Swapping residues in a nanobody against an archaeal acylphosphatase

The target was an acylphosphatase from a Candidatus Woesearchaeota archaeon, possibly one domain of the full protein. Its binding site was made almost entirely of loops, and the binder was a nanobody of 116 residues.

Target sequence: MKCTHLIVSGRVQGVFFRANVRDKALQLRLKGYAKNLESGDVEVVAEGDEKKINELVDFIKKGPGIASVTGVQVKHKEPESFKNFEVRR

Starting nanobody: QVQLVESGGGLVQPGGRLRLSCAASGFTFSLYTLQWYRQSPGTERELVAAISDKGDETDYGDSVKGRFTISRDNAKTTVYLEMNSLKPEDTATYYCSAQKGIKRYWGRGTQVTVSS

Backbone model:
């Protein structure tokens, strides 16, 4: 089990980005959250199988829907044993 | 001074249609993503529809896909929400919003009530 922390930059707030990320993460059986930051970026934490996390990162980089992703910063972090994947305020 | 003024709300029967308008002033409208949100009492505001600054990309919440259409007219600085096949669940105050990065403006809202 791996846990990955992402900071996603671009046109990513107010364009259903967090909802699209949540839906993809649930399809991949990943846990964690997606959260809007005051910087205008979105923080995504994904926990689960490493291959599935990589699929989520690729999905995010494409810019789902009308989102436009200009950057993704990726860091490893310790697992937190999340129970679900949520859109967090 | 920035203003977003919604209009076109009202009472309508299930299956009916409404067209909301939001007239904007006080900022460079064509540089902003436009959204419609809605809120029922006791709930959080929910993003309903979004349209890109150029108007060439749109997206919708799952509960309204196929029934609602967002559009914009940059010459009139107005964003629209065409609402078809209305359901009682669509009853809410509808707000337009304009966003560019971390800048966001809100309208005062217009009430939509879907009831027999």
């Amino acid at each position: 089990m791996k846990c990955t922390h992402l900071i996603v930059s671009g046109r990513v707030q107010g364009v259903f980005f967090r909802a699209n990320v949540r839906d993809k993460a649930l399809q991949l059986r990943l846990k964690g959250y997606a959260k809007n930051l005051e910087s205008g970026d979105v923080e995504v934490v994904a926990e689960g199988d490493e291959k599935k996390i990589n699929e989520l990162v690729d999905f995010i980089k494409k810019g789902p829907g009308i989102a436009s992703v200009t950057g993704v910063q990726v860091k490893h972090k310790e697992p937190e044993s999340f129970k679900n994947f949520e859109v967090r305020r | 001074q920035v203003q977003l003024v919604e209009s076109g709300g009202g009472l309508v029967q299930p299956g009916g249609r409404l067209r909301l308008s939001c007239a904007a002033s006080g900022f460079t409208f064509s540089l902003y993503t436009l959204q419609w949100y809605r809120q029922s009492p006791g709930t959080e505001r929910e993003l309903v529809a979004a349209i890109s600054d150029k108007g060439d990309e749109t997206d919708y919440g799952d509960s309204v896909k196929g029934r609602f259409t967002i559009s914009r007219d940059n010459a009139k600085t107005t964003v629209y929400l065409e609402m078809n096949s209305l359901k009682p669940e669509d009853t809410a105050t509808y707000y337009c919003s304009a966003q560019k990065g971390i800048k966001r403006y809100w309208g005062r809202g217009t009430q939509v009530t879907v009831s027999s």

Residues are numbered sequentially along each chain, not by an antibody scheme. On the target, the site took in a loop carrying Arg11, Gln13, Gly14, Val15 and Phe16, along with Glu38, Ser39, Gly65, Ile66 and Arg89 in other loops and Gly40 in a strand.

Every structure and binding verdict here was computed, and none was measured. A script chose the swaps, and each mutant was compared with the parent sequence, meaning the best design up to that point.

Mutant 1. Asp59Ile replaced a CDR2 aspartate that lay against the target's Phe16. The swap was predicted to be harmful, and the parent sequence was kept. The mutant could not be placed reliably on the target, so there were no new contacts to read. A hydrophobic side chain might seem a natural partner for an aromatic ring, but isoleucine branches close to the backbone and may have fitted this space poorly.

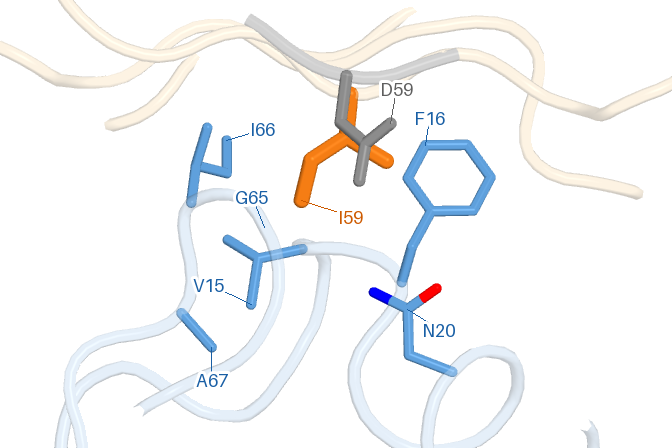
Asp59Ile laid onto the parent's pose near target Phe16 and Ile66, with the old side chain in gray, the new one in orange and target residues in blue. These views use one predicted model apiece and draw its polar contacts as dashes; some don't hold up in repeat predictions, and the text doesn't count them.

Mutant 2. Gln35Asn shortened a CDR1 side chain that rested on the target's Gly14 and hydrogen-bonded to its backbone, while Ile102Lys changed a CDR3 residue touching the target's Ser39. This mutant was predicted to bind better and became the parent sequence. Asn35 kept the hydrogen bond but lost the snug contact, Lys102 still met Ser39, and the nanobody's Gln99 gained a hydrogen bond to the target's Gln13. Lysine may suit the polar, acidic surroundings of Ser39, although the paired swaps could not be credited separately.

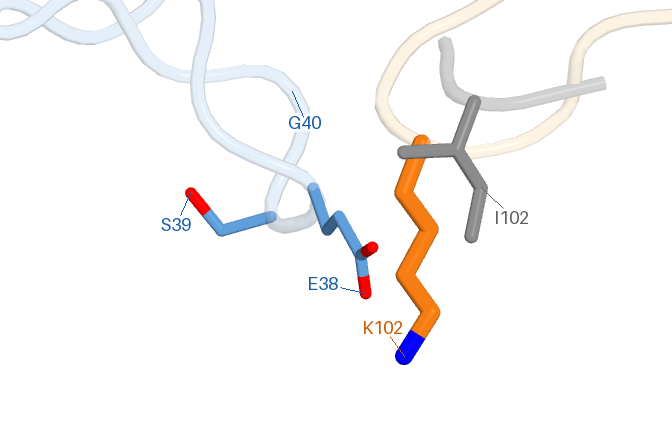
Ile102Lys beside target Glu38, Ser39 and Gly40.

Mutant 3. Glu57Arg reversed the charge of a CDR2 residue that formed a salt bridge with the target's Arg11 and touched its Ile66. With it came Gln99Leu in CDR3, at the residue that lay along the target's Gln13 and hydrogen-bonded to it. Predicted binding was far worse, and no dependable pose emerged. Arg57 would bring positive charge toward Arg11, and a leucine side chain cannot hydrogen-bond, so either swap could have been responsible.

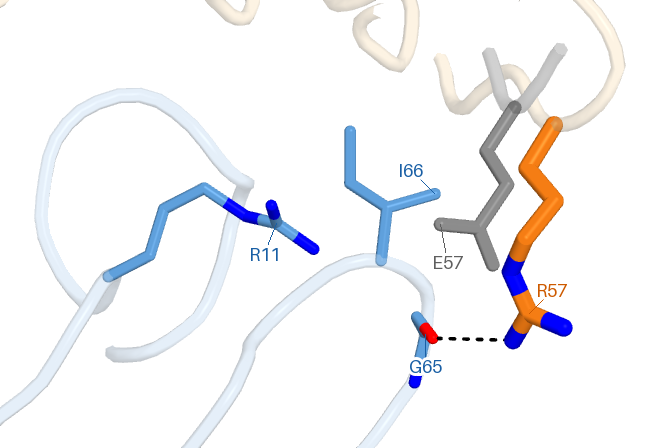
Glu57Arg near target Arg11, Gly65 and Ile66.

Mutant 4. Ser52Glu changed a CDR2 serine that only grazed the target's Arg11 and Ile66, and Lys103Asp changed a CDR3 lysine with no lasting target contact. Together they were predicted to be helpful, and both were carried forward. Glu52 still only brushed the same residues, and Asp103 stayed clear of the target. The nanobody's Glu57 actually lost its salt bridge to Arg11, and Gln99 lost its close fit against the target's Gln13. The contacts therefore did not explain the gain, though extra negative charge near Arg11 may have contributed.

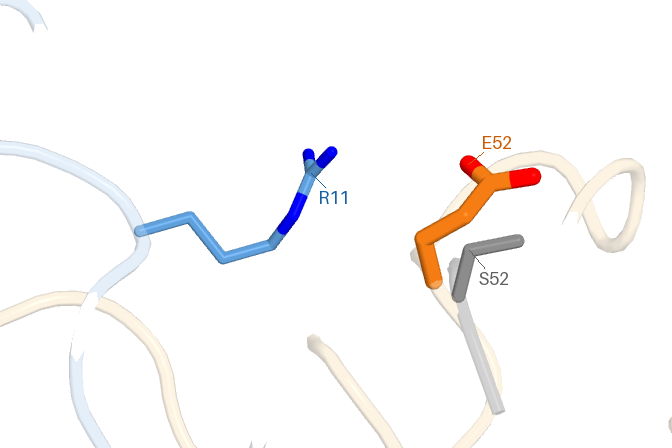
Ser52Glu next to target Arg11.

Mutant 5. Thr33Ile altered a CDR1 threonine in light contact with the target's Arg11, Gly14 and Val15. The mutant was predicted to bind much worse and was dropped. Its position on the target was uncertain. Threonine and isoleucine are both branched, but isoleucine is larger and has no hydroxyl, so this spot beside the target's loop probably needed something small or polar.

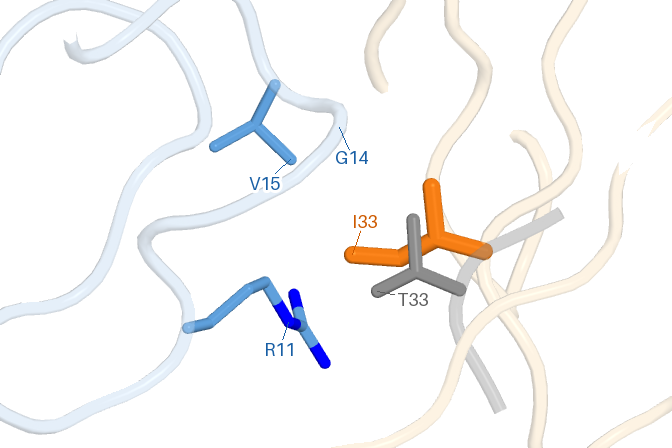
Thr33Ile facing target Arg11, Gly14 and Val15.

Mutant 6. Asn35Gln restored the original CDR1 residue in place of an asparagine that hydrogen-bonded to the backbone of the target's Gly14. The reversal was predicted to be helpful and gave the next parent sequence. Gln35 kept the bond and again rested on Gly14, while the nanobody's Gln99 settled back against the target's Gln13. Glycine leaves its backbone exposed, and glutamine's extra methylene probably filled the space above it better. This also hinted that Lys102 had been the useful half of mutant 2, although the background had since changed.

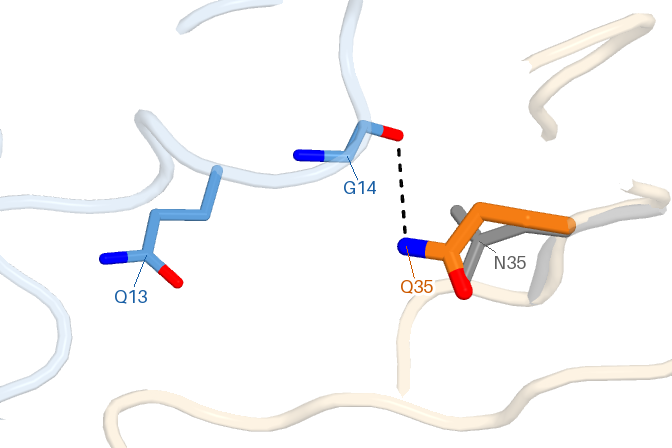
Asn35Gln by target Gln13 and Gly14.

Mutant 7. Glu57Ile and Thr58Pro changed neighbors in CDR2, the first lying against the target's Ile66 and the second only skimming it. The pair was predicted to be very harmful and was not kept. Both new residues met Ile66 much as the old ones had. The nanobody's Glu52 gained a salt bridge to the target's Arg11, but Lys102 came away from the target's Ser39. Proline removes a backbone NH and restricts the chain, so it may have distorted CDR2, though the lost charge at position 57 could also have mattered.

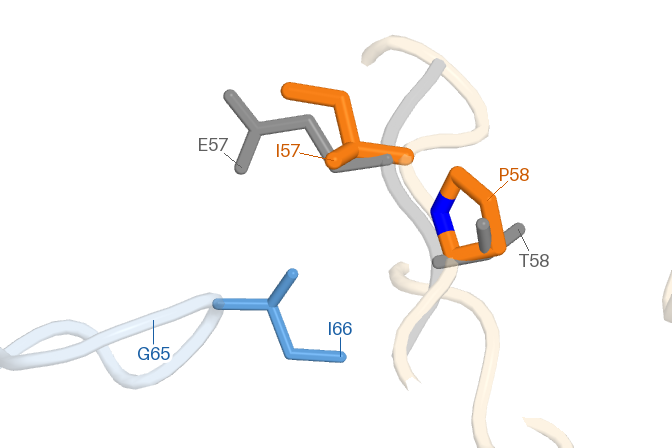
Glu57Ile and Thr58Pro near target Gly65 and Ile66.

Mutant 8. Gln99Leu and Lys102Tyr were both in CDR3, where the glutamine hydrogen-bonded to the target's Gln13 and lay against it, and the lysine touched the target's Ser39. This combination was predicted to bind far worse, so the parent sequence stood. No trustworthy complex was obtained. Losing an amide and trading a flexible, charged chain for a bulky ring could each have hurt on this polar surface. Leu99 had also appeared in mutant 3, but again it was not tested alone.

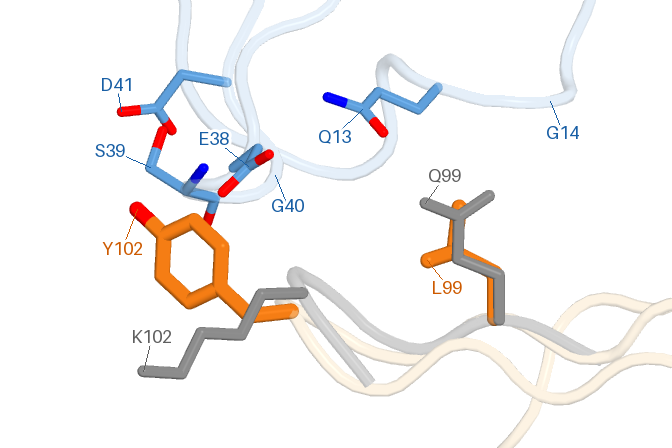
Gln99Leu and Lys102Tyr laid onto the parent's pose near target Gln13, Glu38, Ser39 and Asp41.

Mutant 9. Thr58Ile changed the CDR2 threonine that skimmed the target's Ile66, and Gly101Glu changed a CDR3 glycine just within reach of the target's Gly40. The prediction was for much worse binding, and both swaps were discarded. The mutant had no well-defined pose. A glutamate at 101 might have crowded the target, been repelled by its Glu38 and Asp41, or disturbed a turn that needed glycine. Losing Thr58 remained an equally possible cause.

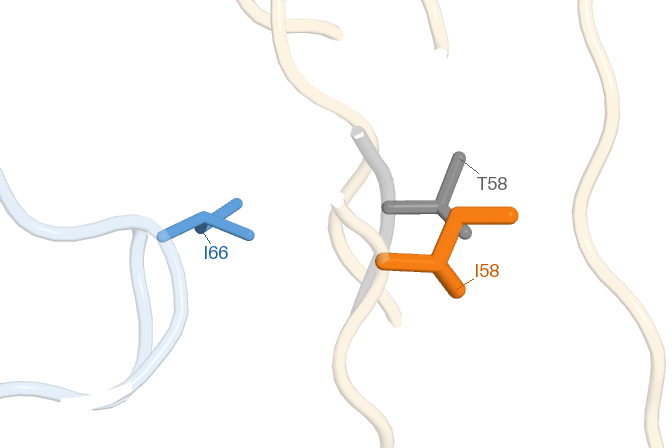
Thr58Ile beside target Ile66.

Mutant 10. Asp53Gln replaced a CDR2 aspartate that, in the parent sequence, formed a salt bridge with the target's Arg11. This single swap was predicted to be very harmful and was rejected. Gln53 still reached Arg11, but through a neutral hydrogen bond. That bond apparently could not stand in for a charge pair, although glutamine's greater length was a second possible explanation.

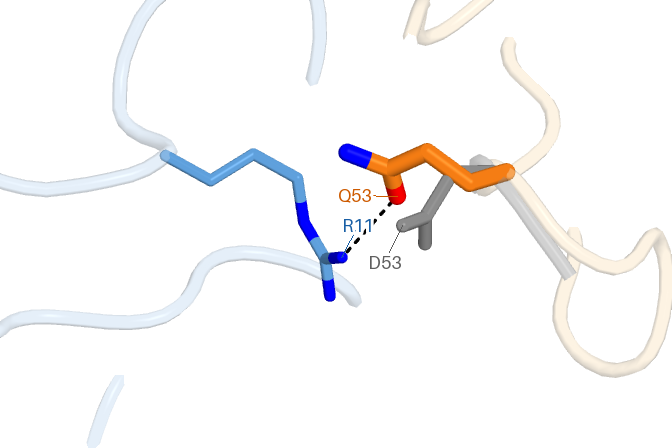
Asp53Gln with target Arg11.

Mutant 11. Asp53Asn exchanged the same salt-bridging aspartate for its amide, which has nearly the same size and shape. It too was predicted to bind far worse than the parent sequence, which was retained. Asn53 made only faint contact with the target's Arg11. Since size was now matched, the two mutants together pointed to the negative charge as what position 53 supplied.

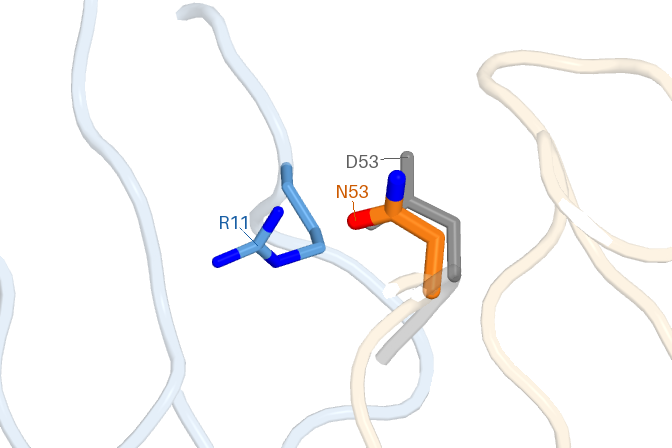
Asp53Asn with target Arg11.

Mutant 12. Thr58Pro was made by itself, at the CDR2 residue on the fringe of the target's Ile66. It was predicted to be strongly harmful and was set aside. The nanobody could not be positioned with any certainty. Proline alone was thus enough to produce a loss like that of mutant 7. Because Thr58 had so little contact with the target, its likely role was in maintaining the shape of CDR2.

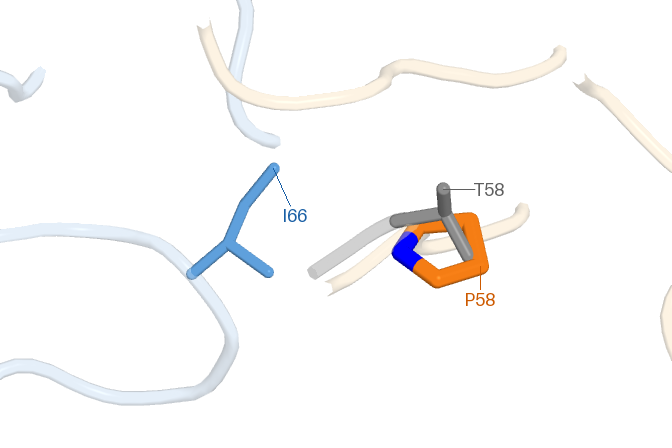
Thr58Pro beside target Ile66.

Mutant 13. Thr33Met changed the CDR1 threonine that lightly touched the target's Arg11, Gly14 and Val15, and Glu57Phe changed the CDR2 glutamate lying on the target's Ile66. This mutant was predicted to bind much worse, and neither swap survived. Its pose was unresolved. The result agreed with mutant 5 in suggesting that position 33 disliked larger hydrophobic residues, but a ring replacing an acid at 57 could have done harm as well.

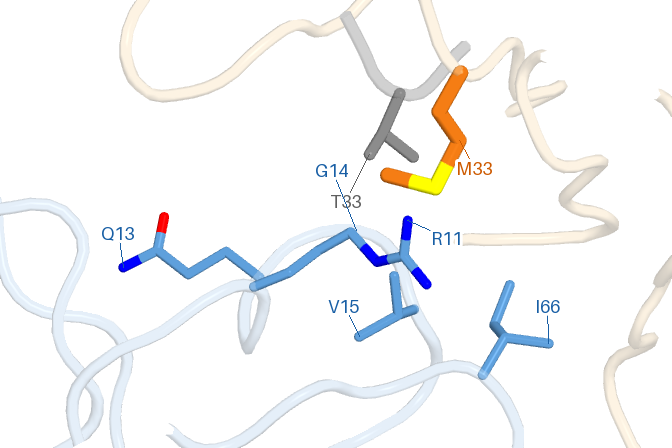
Thr33Met among target Arg11, Gln13, Gly14, Val15 and Ile66.

Mutant 14. Lys102Arg kept the positive charge of the CDR3 residue touching the target's Ser39. The swap was predicted to be very harmful, and lysine stayed. Arg102 still lay against Ser39, and the nanobody's framework Glu44 even gained contact with the target's Arg89, so the contacts offered no explanation. Charge alone was evidently not sufficient here, and arginine's broad, flat tip may have fitted less well than lysine's small one.

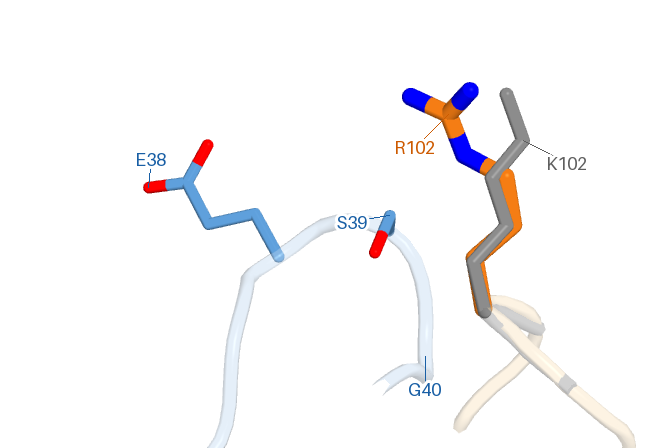
Lys102Arg near target Glu38, Ser39 and Gly40.

Mutant 15. Gln99Arg and Lys102Ala changed the CDR3 partners of the target's Gln13 and Ser39, respectively. Binding was predicted to be far worse, leaving the parent sequence in place. No convincing pose was found. Arginine may have been too long to reproduce glutamine's hydrogen bond, and alanine may have been too short to reach Ser39, but the two effects could not be separated.

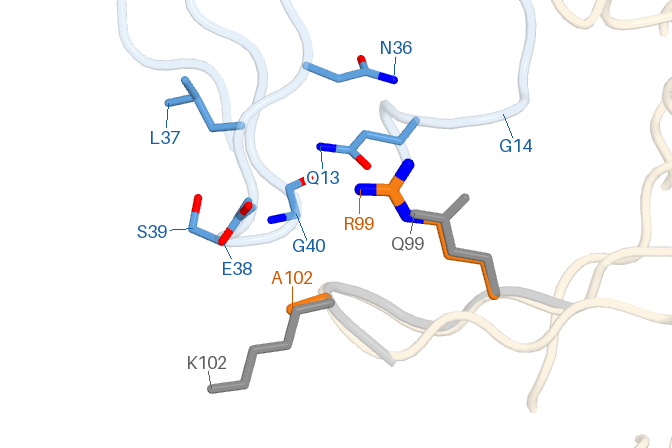
Gln99Arg and Lys102Ala laid onto the parent's pose near target Gln13, Glu38 and Ser39.

Mutant 16. Asp56Asn neutralized a CDR2 aspartate that had no consistent contact with the target. This mutant was predicted to bind better and became the parent sequence. Asn56 did not engage the target either, so any benefit was presumably indirect. Removing a charge might have eased repulsion within a loop that also held Glu52, Asp53, Glu57 and Asp59. The same chemical change had fared very differently at position 53, where the acid had a partner on the target.

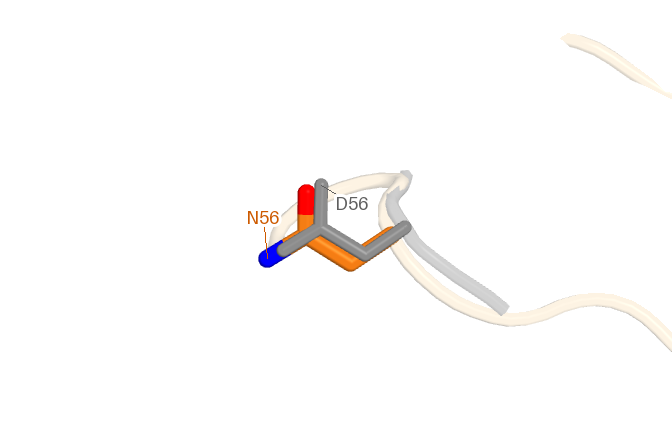
Asp56Asn, with no target residue close enough to be drawn.

Mutant 17. Glu57Ile and Thr58Pro were tried again, now alongside Asn56, with Glu57 still resting on the target's Ile66 and Thr58 at its edge. Once more the pair was predicted to be very harmful and was dropped. The Ile66 contacts persisted, and the nanobody's Glu52 again formed a salt bridge with the target's Arg11. That bridge did not make up for the loss, which could plausibly be traced to the proline, given mutant 12.

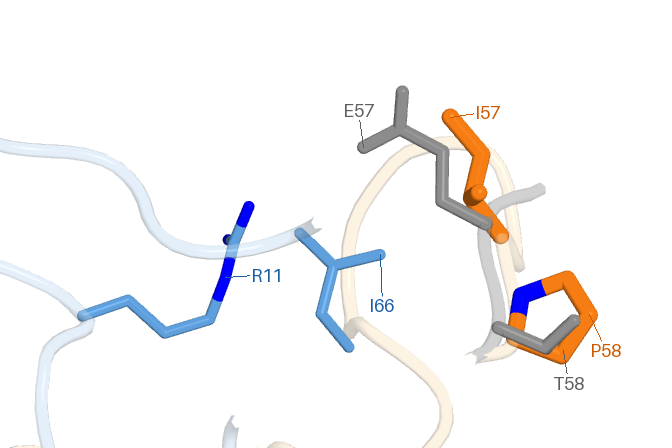
Glu57Ile and Thr58Pro with target Arg11 and Ile66.

The best design overall was mutant 16, which carried Ser52Glu, Asp56Asn, Ile102Lys and Lys103Asp relative to the start. It was predicted to bind far better than the starting nanobody, and its interface was modelled with confidence.

Final nanobody: QVQLVESGGGLVQPGGRLRLSCAASGFTFSLYTLQWYRQSPGTERELVAAIEDKGNETDYGDSVKGRFTISRDNAKTTVYLEMNSLKPEDTATYYCSAQKGKDRYWGRGTQVTVSS

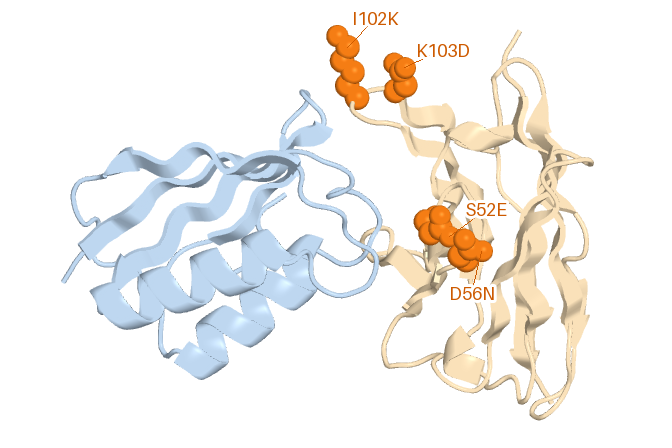
The whole final complex, with the target in pale blue, the nanobody in pale orange and the side chains that differ from the start as orange spheres.

For this target, the predictions favored an acid at nanobody position 53 to pair with the target's Arg11, with Glu52 lying against the same arginine. They favored glutamine at 35 to cover the target's Gly14 and hydrogen-bond to its backbone. In CDR3 they favored Gln99 against the target's Gln13 and Lys102 against its Ser39, although Gln99 was only ever changed together with another residue.

The target's hydrophobic residues were met by the nanobody's Leu47, which lay over Gly14, Val15 and Phe16, by Asp59 on Phe16 and Ile66, and by Glu57 on Ile66. The framework's Glu44 added a salt bridge to the target's Arg89. Neither Leu47 nor Glu44 was varied, so their importance was untested.

The predictions argued against neutral amides at 53, isoleucine at 33 or 59, proline at 58 and arginine at 102. Every mutant that introduced a hydrophobic side chain was predicted to bind worse, even beside the target's Phe16 or Ile66. What the predictions favored was polar side chains of the appropriate length, with negative charge kept where it met Arg11 and dispensable at position 56, where it had no target partner.